User: What surface does this nanobody cover on its target, an Actinomycetes protein of peptidase inhibitor family I36?

Target sequence: MTSRLRSALLAVGMSVTAALTPAGVAHADRASTAGAIGSCPSGYLCLYTGTDFAGDQFTVTSLVPNGTCVSLVDHGWGDRAHSAVNTHNSGAAMFMNDGCLGGPYQVPANSSLASFGGFTPRSVWVPRAW

Starting nanobody, numbered sequentially along the chain: QVQLVESGGGLVQAGGSLRLSCAASGRTFSIIYMGWFRQAPGKERDIVAAIHWSDGKTYYADSVKGRFTISRDNAKNTVYLQMNSLKPEDTAVYYCNALDYDPSKGPKPSSWGQGTQVTVSS

Folding the sequences together gives this model.
Amino acid sequence: MTSRLRSALLAVGMSVTAALTPAGVAHADRASTAGAIGSCPSGYLCLYTGTDFAGDQFTVTSLVPNGTCVSLVDHGWGDRAHSAVNTHNSGAAMFMNDGCLGGPYQVPANSSLASFGGFTPRSVWVPRAW
Amino acid sequence: QVQLVESGGGLVQAGGSLRLSCAASGRTFSIIYMGWFRQAPGKERDIVAAIHWSDGKTYYADSVKGRFTISRDNAKNTVYLQMNSLKPEDTAVYYCNALDYDPSKGPKPSSWGQGTQVTVSS
Repeated sequence: MTSRLRSALLAVGMSVTAALTPAGVAHADRASTAGAIGSCPSGYLCLYTGTDFAGDQFTVTSLVPNGTCVSLVDHGWGDRAHSAVNTHNSGAAMFMNDGCLGGPYQVPANSSLASFGGFTPRSVWVPRAW
Repeated sequence: QVQLVESGGGLVQAGGSLRLSCAASGRTFSIIYMGWFRQAPGKERDIVAAIHWSDGKTYYADSVKGRFTISRDNAKNTVYLQMNSLKPEDTAVYYCNALDYDPSKGPKPSSWGQGTQVTVSS
């Protein structure tokens, strides 16, 4: 319990992601999880490779006040997600194309989508966590 | 609700040019992008070009790259589509659409308007 919290919370994802993202600063992190909806940190959009929140997890939030578009393709997550949890108090959205084009496929505030049907996103728009 | 008005369509010979305009009015929060779509008879509506409002990044469909240019006027919430070297296959009804970010509800697309007809004769 305690060692995982220390590993998960510190610096690594924020520093590396921010240094590599030129516009619309975002924090993104990858984890392997199995069917764990409660693993989505507060103030994040969480994407899962399987339906019903199964498989690998990608978490993302905006570090800038007005929200930002985040390329899933640039993070190796293009066309991989099939379920989502949004723990923001504001809506997020997924898009068929990179650059937040070809949508939106909405993920409402404080909601989850267990399945997207045939849709797979290549980018997302995420609000700021706070 | 945001309201969009398309204009500038018409009949033009192949190789000619047209400039389309799309003005947004009504209540907006923060435009994410504005873009142009087109629908030819018997076909689905396809994206033609789009421009992100915050950073000016553009997208073009492969069939129009090098011939069409999208631009914007932030003060008027207006986008333009300069269409050069027009071909008969560019014949379609052209629509604009906007994606607006509402902090309480998330990204919301505008309603589709009537569009503006572009006809390119050979």

Reply: It covers strand residues, including the target's Ala93, Phe95, Pro104 and Trp125, and the loop carrying Gly99 and Leu101. All structures and binding changes here come from computation, with no laboratory measurement. Each mutant is compared with the parent, the best design so far.

User: Is it correct to say that p.Tyr59Gly + p.Pro107Arg outperforms the parent?

Reply: No, it is predicted to underperform badly, with no reliable docking. In the parent, CDR2 Tyr59 rests on the target's Leu101, while CDR3 Pro107 lies against the target's Ala93 and Trp125 and hydrogen-bonds through its backbone to Gln106. Glycine removes a ring and arginine brings charge to a nonpolar patch, so either could be responsible.

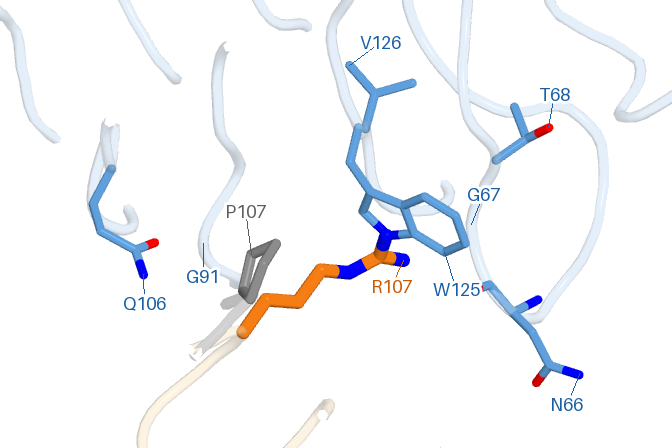
The p.Pro107Arg replacement, overlaid on the parent's pose near the target's Gln106 and Trp125, with the old side chain gray, the new one orange and target residues blue. Dashes in these pictures mark polar contacts in a single prediction; a bond that most other predictions lack is treated as absent in the text.

User: Tighter or looser binding after p.His52Tyr + p.Lys105Leu?

Reply: Tighter, by prediction, so this becomes the parent. In CDR2, Tyr52 keeps histidine's packing and backbone hydrogen bond at the target's Gly99 but leaves Cys69. CDR3 position 105 only grazes the target's Gln106 either way. The binder's Tyr33 gains hydrogen bonds to the target backbone at Cys100 and Gly102, suggesting better seating on that loop, though neither replacement can be credited alone.

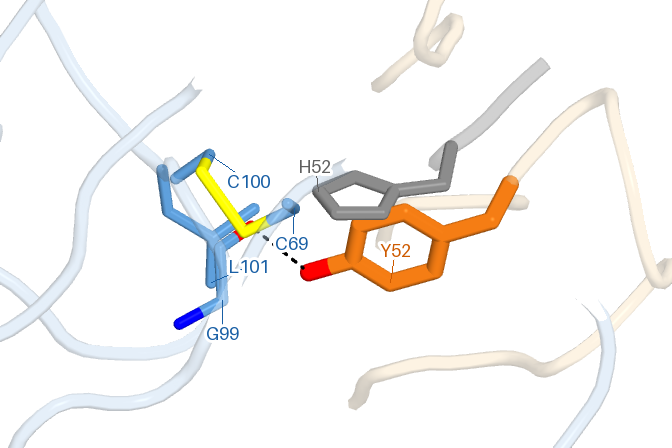
The p.His52Tyr replacement beside the target's Cys69, Gly99, Cys100 and Leu101.

User: Does binding rise after p.Leu99Lys + p.Leu105Val?

Reply: No, predicted binding falls sharply, and no convincing complex forms. CDR3 Leu99 normally packs against the target's Phe95 and Pro104, where burying a charged lysine would probably be costly. Position 105 is peripheral and the less likely cause, but the two change together.

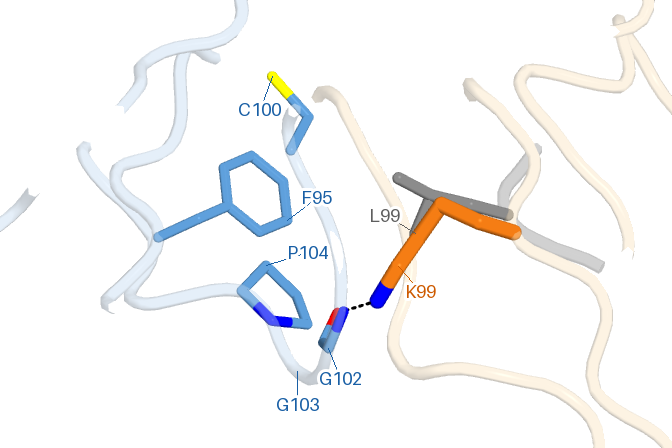
The p.Leu99Lys replacement near the target's Phe95 and Pro104.

User: Would p.Ser54Gly + p.Tyr101Arg lose grip on the target?

Reply: No, its modelled grip stays about the same, and the parent stands. CDR2 position 54 has no lasting contact before or after. In CDR3, Arg101 packs on the target's Trp125 as tyrosine does, adds packing on Asn66, and moves its hydrogen bond from the backbone of Gly91 to that of Asn66. The binder's Pro103 picks up a backbone bond to that glycine, so the exchanges may balance.

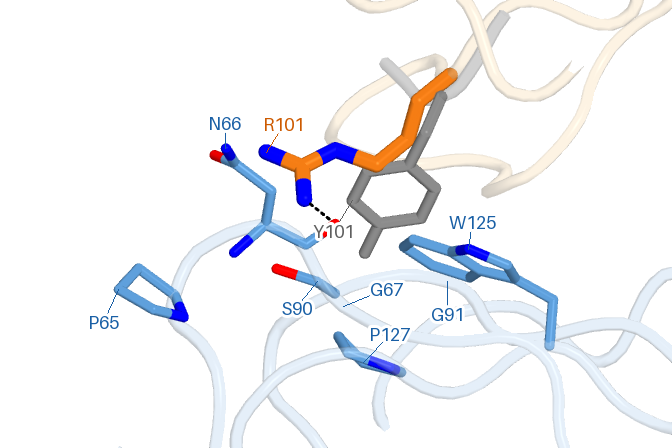
The p.Tyr101Arg replacement among the target's Asn66, Gly91 and Trp125.

User: Is p.Ser30Thr + p.Gly106Asn better, worse or equivalent?

Reply: A much worse binder by prediction, with no dependable pose. CDR1 Ser30 only brushes the target's Asn66, and CDR3 Gly106 its Gly91 and Gln106. Such light contacts don't explain the loss. Glycine may permit a CDR3 turn that asparagine disturbs, but that is conjecture.

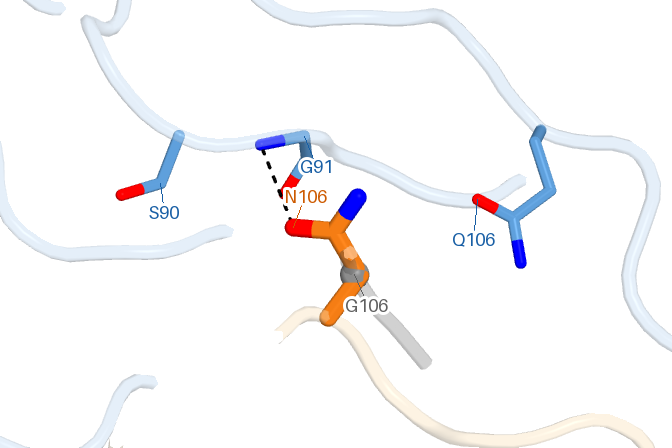
The p.Gly106Asn replacement near the target's Ser90, Gly91 and Gln106.

User: Is it fair to say that p.Tyr52Arg beats the parent?

Reply: No, it is predicted to underperform. Where the binder's Tyr52 packs on and hydrogen-bonds to the target's Gly99, arginine finds no stable partner. The pose shifts, and the binder's Tyr33 loses its bond to the target's Gly102. A flat ring probably suits this exposed backbone better than a flexible, charged chain.

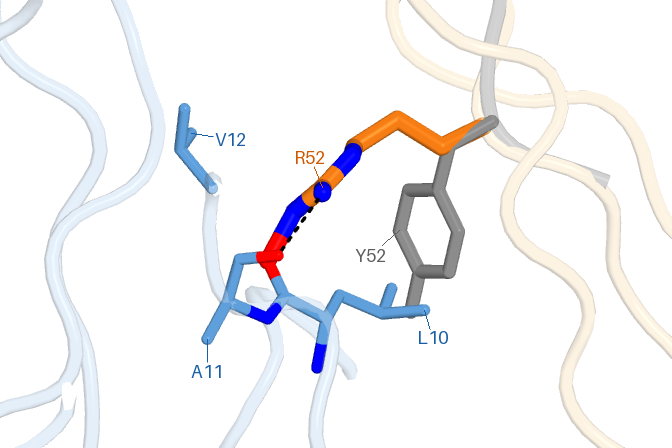
The p.Tyr52Arg replacement, with the parent overlaid on the mutant's pose, near the target's Leu10, Ala11 and Val12.

User: Does p.Tyr33Phe + p.Tyr101Leu bind more tightly or more loosely?

Reply: More loosely, in the prediction. CDR1 Phe33 still packs on the target's Cys100 and Leu101 but lacks the hydroxyl to bond with the backbone of Cys100 and Gly102. Likewise, leucine at binder position 101 keeps contact with the target's Trp125 but drops the bond to Gly91. Packing alone seems insufficient, though each replacement's share is unknown.

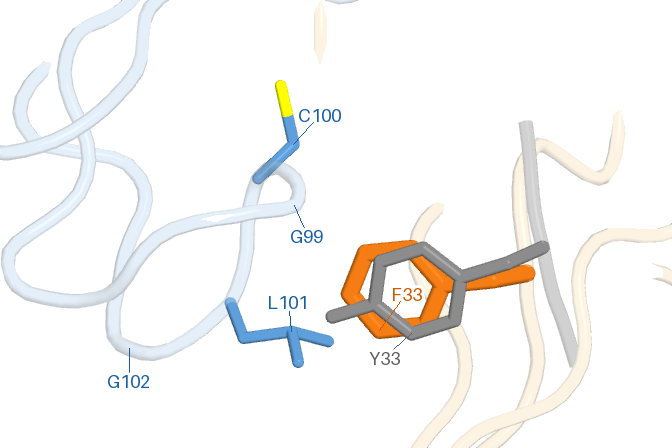
The p.Tyr33Phe replacement beside the target's Cys100, Leu101 and Gly102.

User: Determine whether binding rises after p.Lys57Asn.

Reply: No, predicted binding stays flat, so Lys57 remains. Neither side chain at this CDR2 position holds a contact with the target, which is probably why losing the charge matters little.

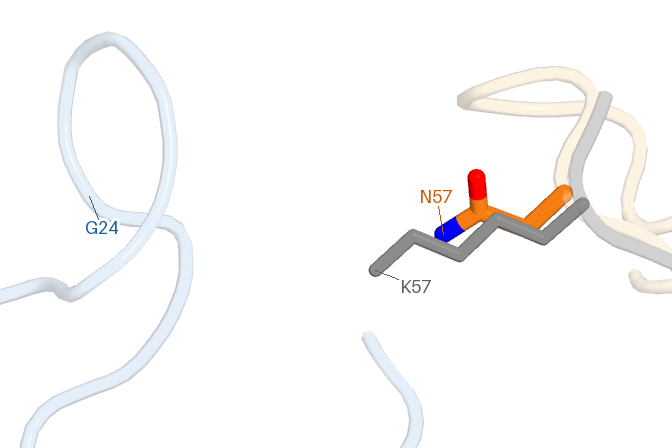
The p.Lys57Asn replacement with the target's Gly24.

User: If p.Ser54Ala were made, would its grip loosen?

Reply: No, the expected grip is much the same, and Ser54 stays. Like serine and glycine, alanine at this CDR2 position has no steady partner on the target, so the hydroxyl appears dispensable.

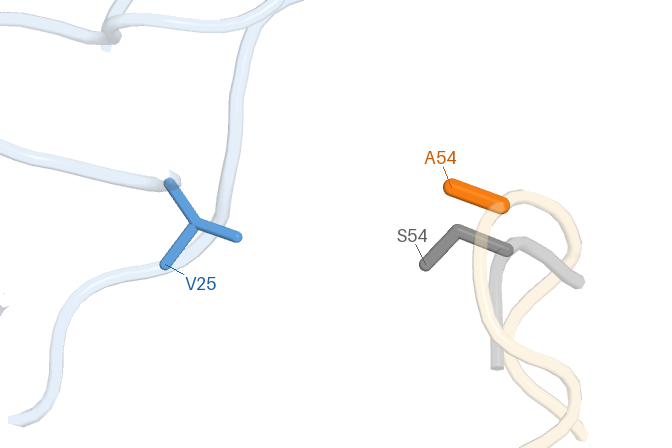
The p.Ser54Ala replacement with the target's Val25.

User: Evaluate p.Tyr59Glu + p.Pro107Leu: better, worse or equivalent?

Reply: Far worse as predicted, without a credible docked pose. Glutamate puts charge where the binder's Tyr59 covers the target's Leu101. Leucine is nonpolar but may not reproduce the compact fit of the binder's Pro107 against the target's Ala93, Phe95 and Trp125. Both mutants at these positions change them together, so their effects remain entangled.

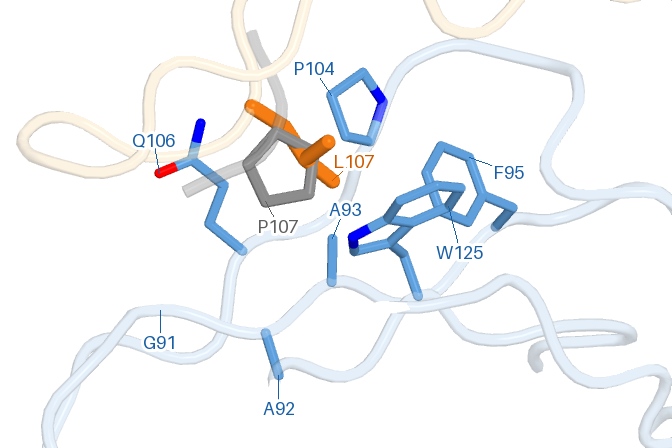
The p.Pro107Leu replacement near the target's Ala93, Phe95 and Trp125.

User: Is it correct that p.Lys108Met outperforms the parent?

Reply: Correct, it is predicted to do better and becomes the parent. CDR3 Lys108 just skims the target's Gln106, and methionine skims Pro104 as well. The clearer gains lie elsewhere: framework Phe37 now packs on the target's Leu101, and the binder's Ser104 forms a backbone-to-backbone bond with the target's Gly91. An uncharged side chain may let CDR3 settle more closely.

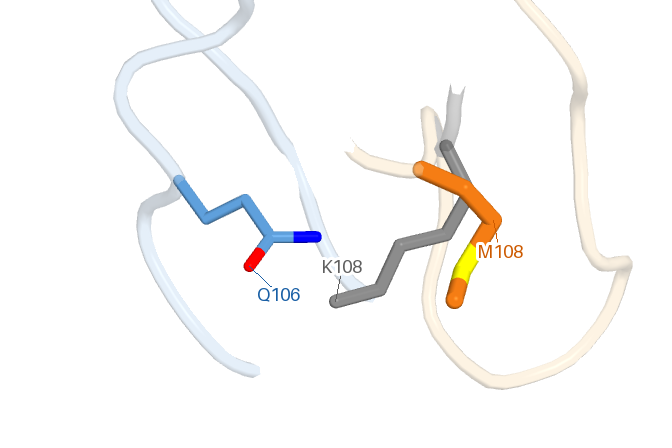
The p.Lys108Met replacement beside the target's Gln106.

User: Tighter or looser after p.Asp100Glu + p.Tyr101Arg?

Reply: Predicted binding is tighter, and both replacements carry forward. CDR3 position 100 has no steady target contact as either acid. In this parent, the binder's Tyr101 already bonds to the backbone of the target's Asn66 and packs on Trp125. Arginine keeps both and adds packing and another hydrogen bond to Asn66, although the binder's Pro103 loses its bond to the target's Ser90. The earlier mutant carrying Arg101 is neutral, so the gain may depend on Glu100 or Met108.

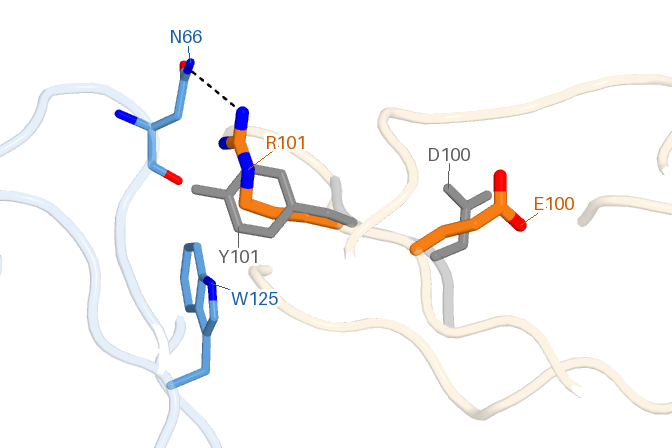
The p.Asp100Glu + p.Tyr101Arg replacements near the target's Asn66 and Trp125.

User: Does binding increase with p.Phe29Ser + p.Ser110Lys?

Reply: No, it stays level in the prediction, and neither replacement is kept. CDR1 position 29 makes no lasting target contact either way. CDR3 Ser110 bonds to the backbone of the target's Gly102, whereas lysine merely brushes Leu101 and Gly102. That bond seems expendable here.

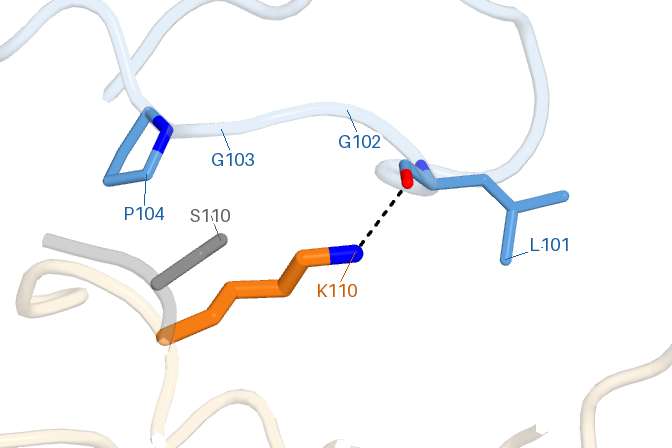
The p.Ser110Lys replacement near the target's Leu101 and Gly102.

User: Would p.Tyr33Asp + p.Tyr52Thr lose its hold?

Reply: Yes, its predicted hold loosens greatly, leaving no reliable pose. The binder's two tyrosines supply packing and hydrogen bonds along the target's loop from Gly99 to Gly102. Aspartate and threonine are probably too short to do the same, and aspartate brings charge beside the target's Leu101.

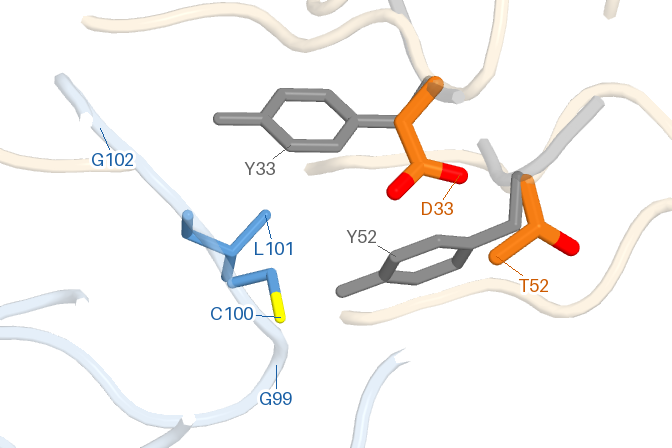
The p.Tyr33Asp + p.Tyr52Thr replacements, overlaid on the parent's pose beside the target's Gly99, Cys100, Leu101 and Gly102.

User: And p.Tyr52Thr alone: better, worse or equivalent?

Reply: Much worse, by prediction. The binder's Thr52 retains neither the packing nor the hydrogen bond at the target's Gly99, and the binder's Tyr33 loses its bond to the target's Cys100. This replacement is enough for a large loss and, like arginine here, suggests that the ring at 52 helps position Tyr33.

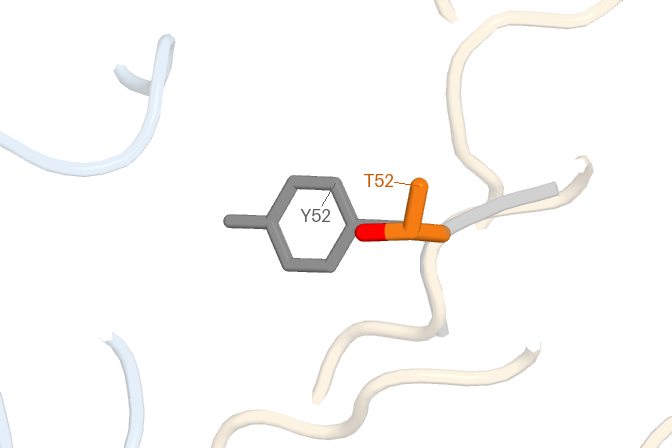
The p.Tyr52Thr replacement, with the parent overlaid on the mutant's pose and no target residue close enough to draw.

User: Which design comes out best?

Reply: The one carrying p.His52Tyr + p.Asp100Glu + p.Tyr101Arg + p.Lys105Leu + p.Lys108Met. It is predicted to bind far better than the start, though its interface is modelled with only moderate confidence.

Its sequence: QVQLVESGGGLVQAGGSLRLSCAASGRTFSIIYMGWFRQAPGKERDIVAAIYWSDGKTYYADSVKGRFTISRDNAKNTVYLQMNSLKPEDTAVYYCNALERDPSLGPMPSSWGQGTQVTVSS

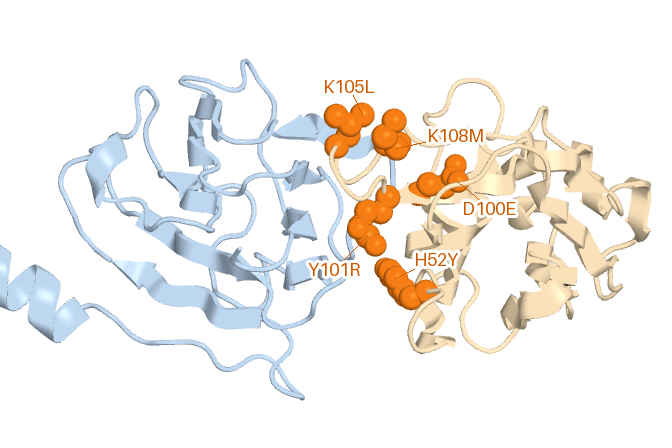
The whole final complex, with the target pale blue, the binder pale orange and side chains that differ from the start as orange spheres.

User: What does this target want from a binder?

Reply: The predictions favor ring side chains that also hydrogen-bond along the target's loop from Gly99 to Gly102, namely tyrosines at binder positions 33 and 52. The target's Leu101 is covered by nonpolar surface from the binder's Tyr33, Phe37, Ile47 and Tyr59.

On the strands, they favor nonpolar packing: binder Leu99 on the target's Phe95 and Pro104, binder Pro107 on those and on Ala93 and Trp125, and binder Ile32 on Trp125. Binder position 101 suits a side chain that both packs on Trp125 and hydrogen-bonds nearby, such as arginine reaching the target's Asn66. At binder position 108, methionine is preferred to lysine.

Binder positions 29, 54, 57 and 110 appear tolerant of the replacements tried. The predictions argue against threonine or arginine at 52 and, less certainly because those replacements come in pairs, against losing the Tyr33 hydroxyl, putting charge on the nonpolar patches, or disturbing the binder's Gly106 and Pro107.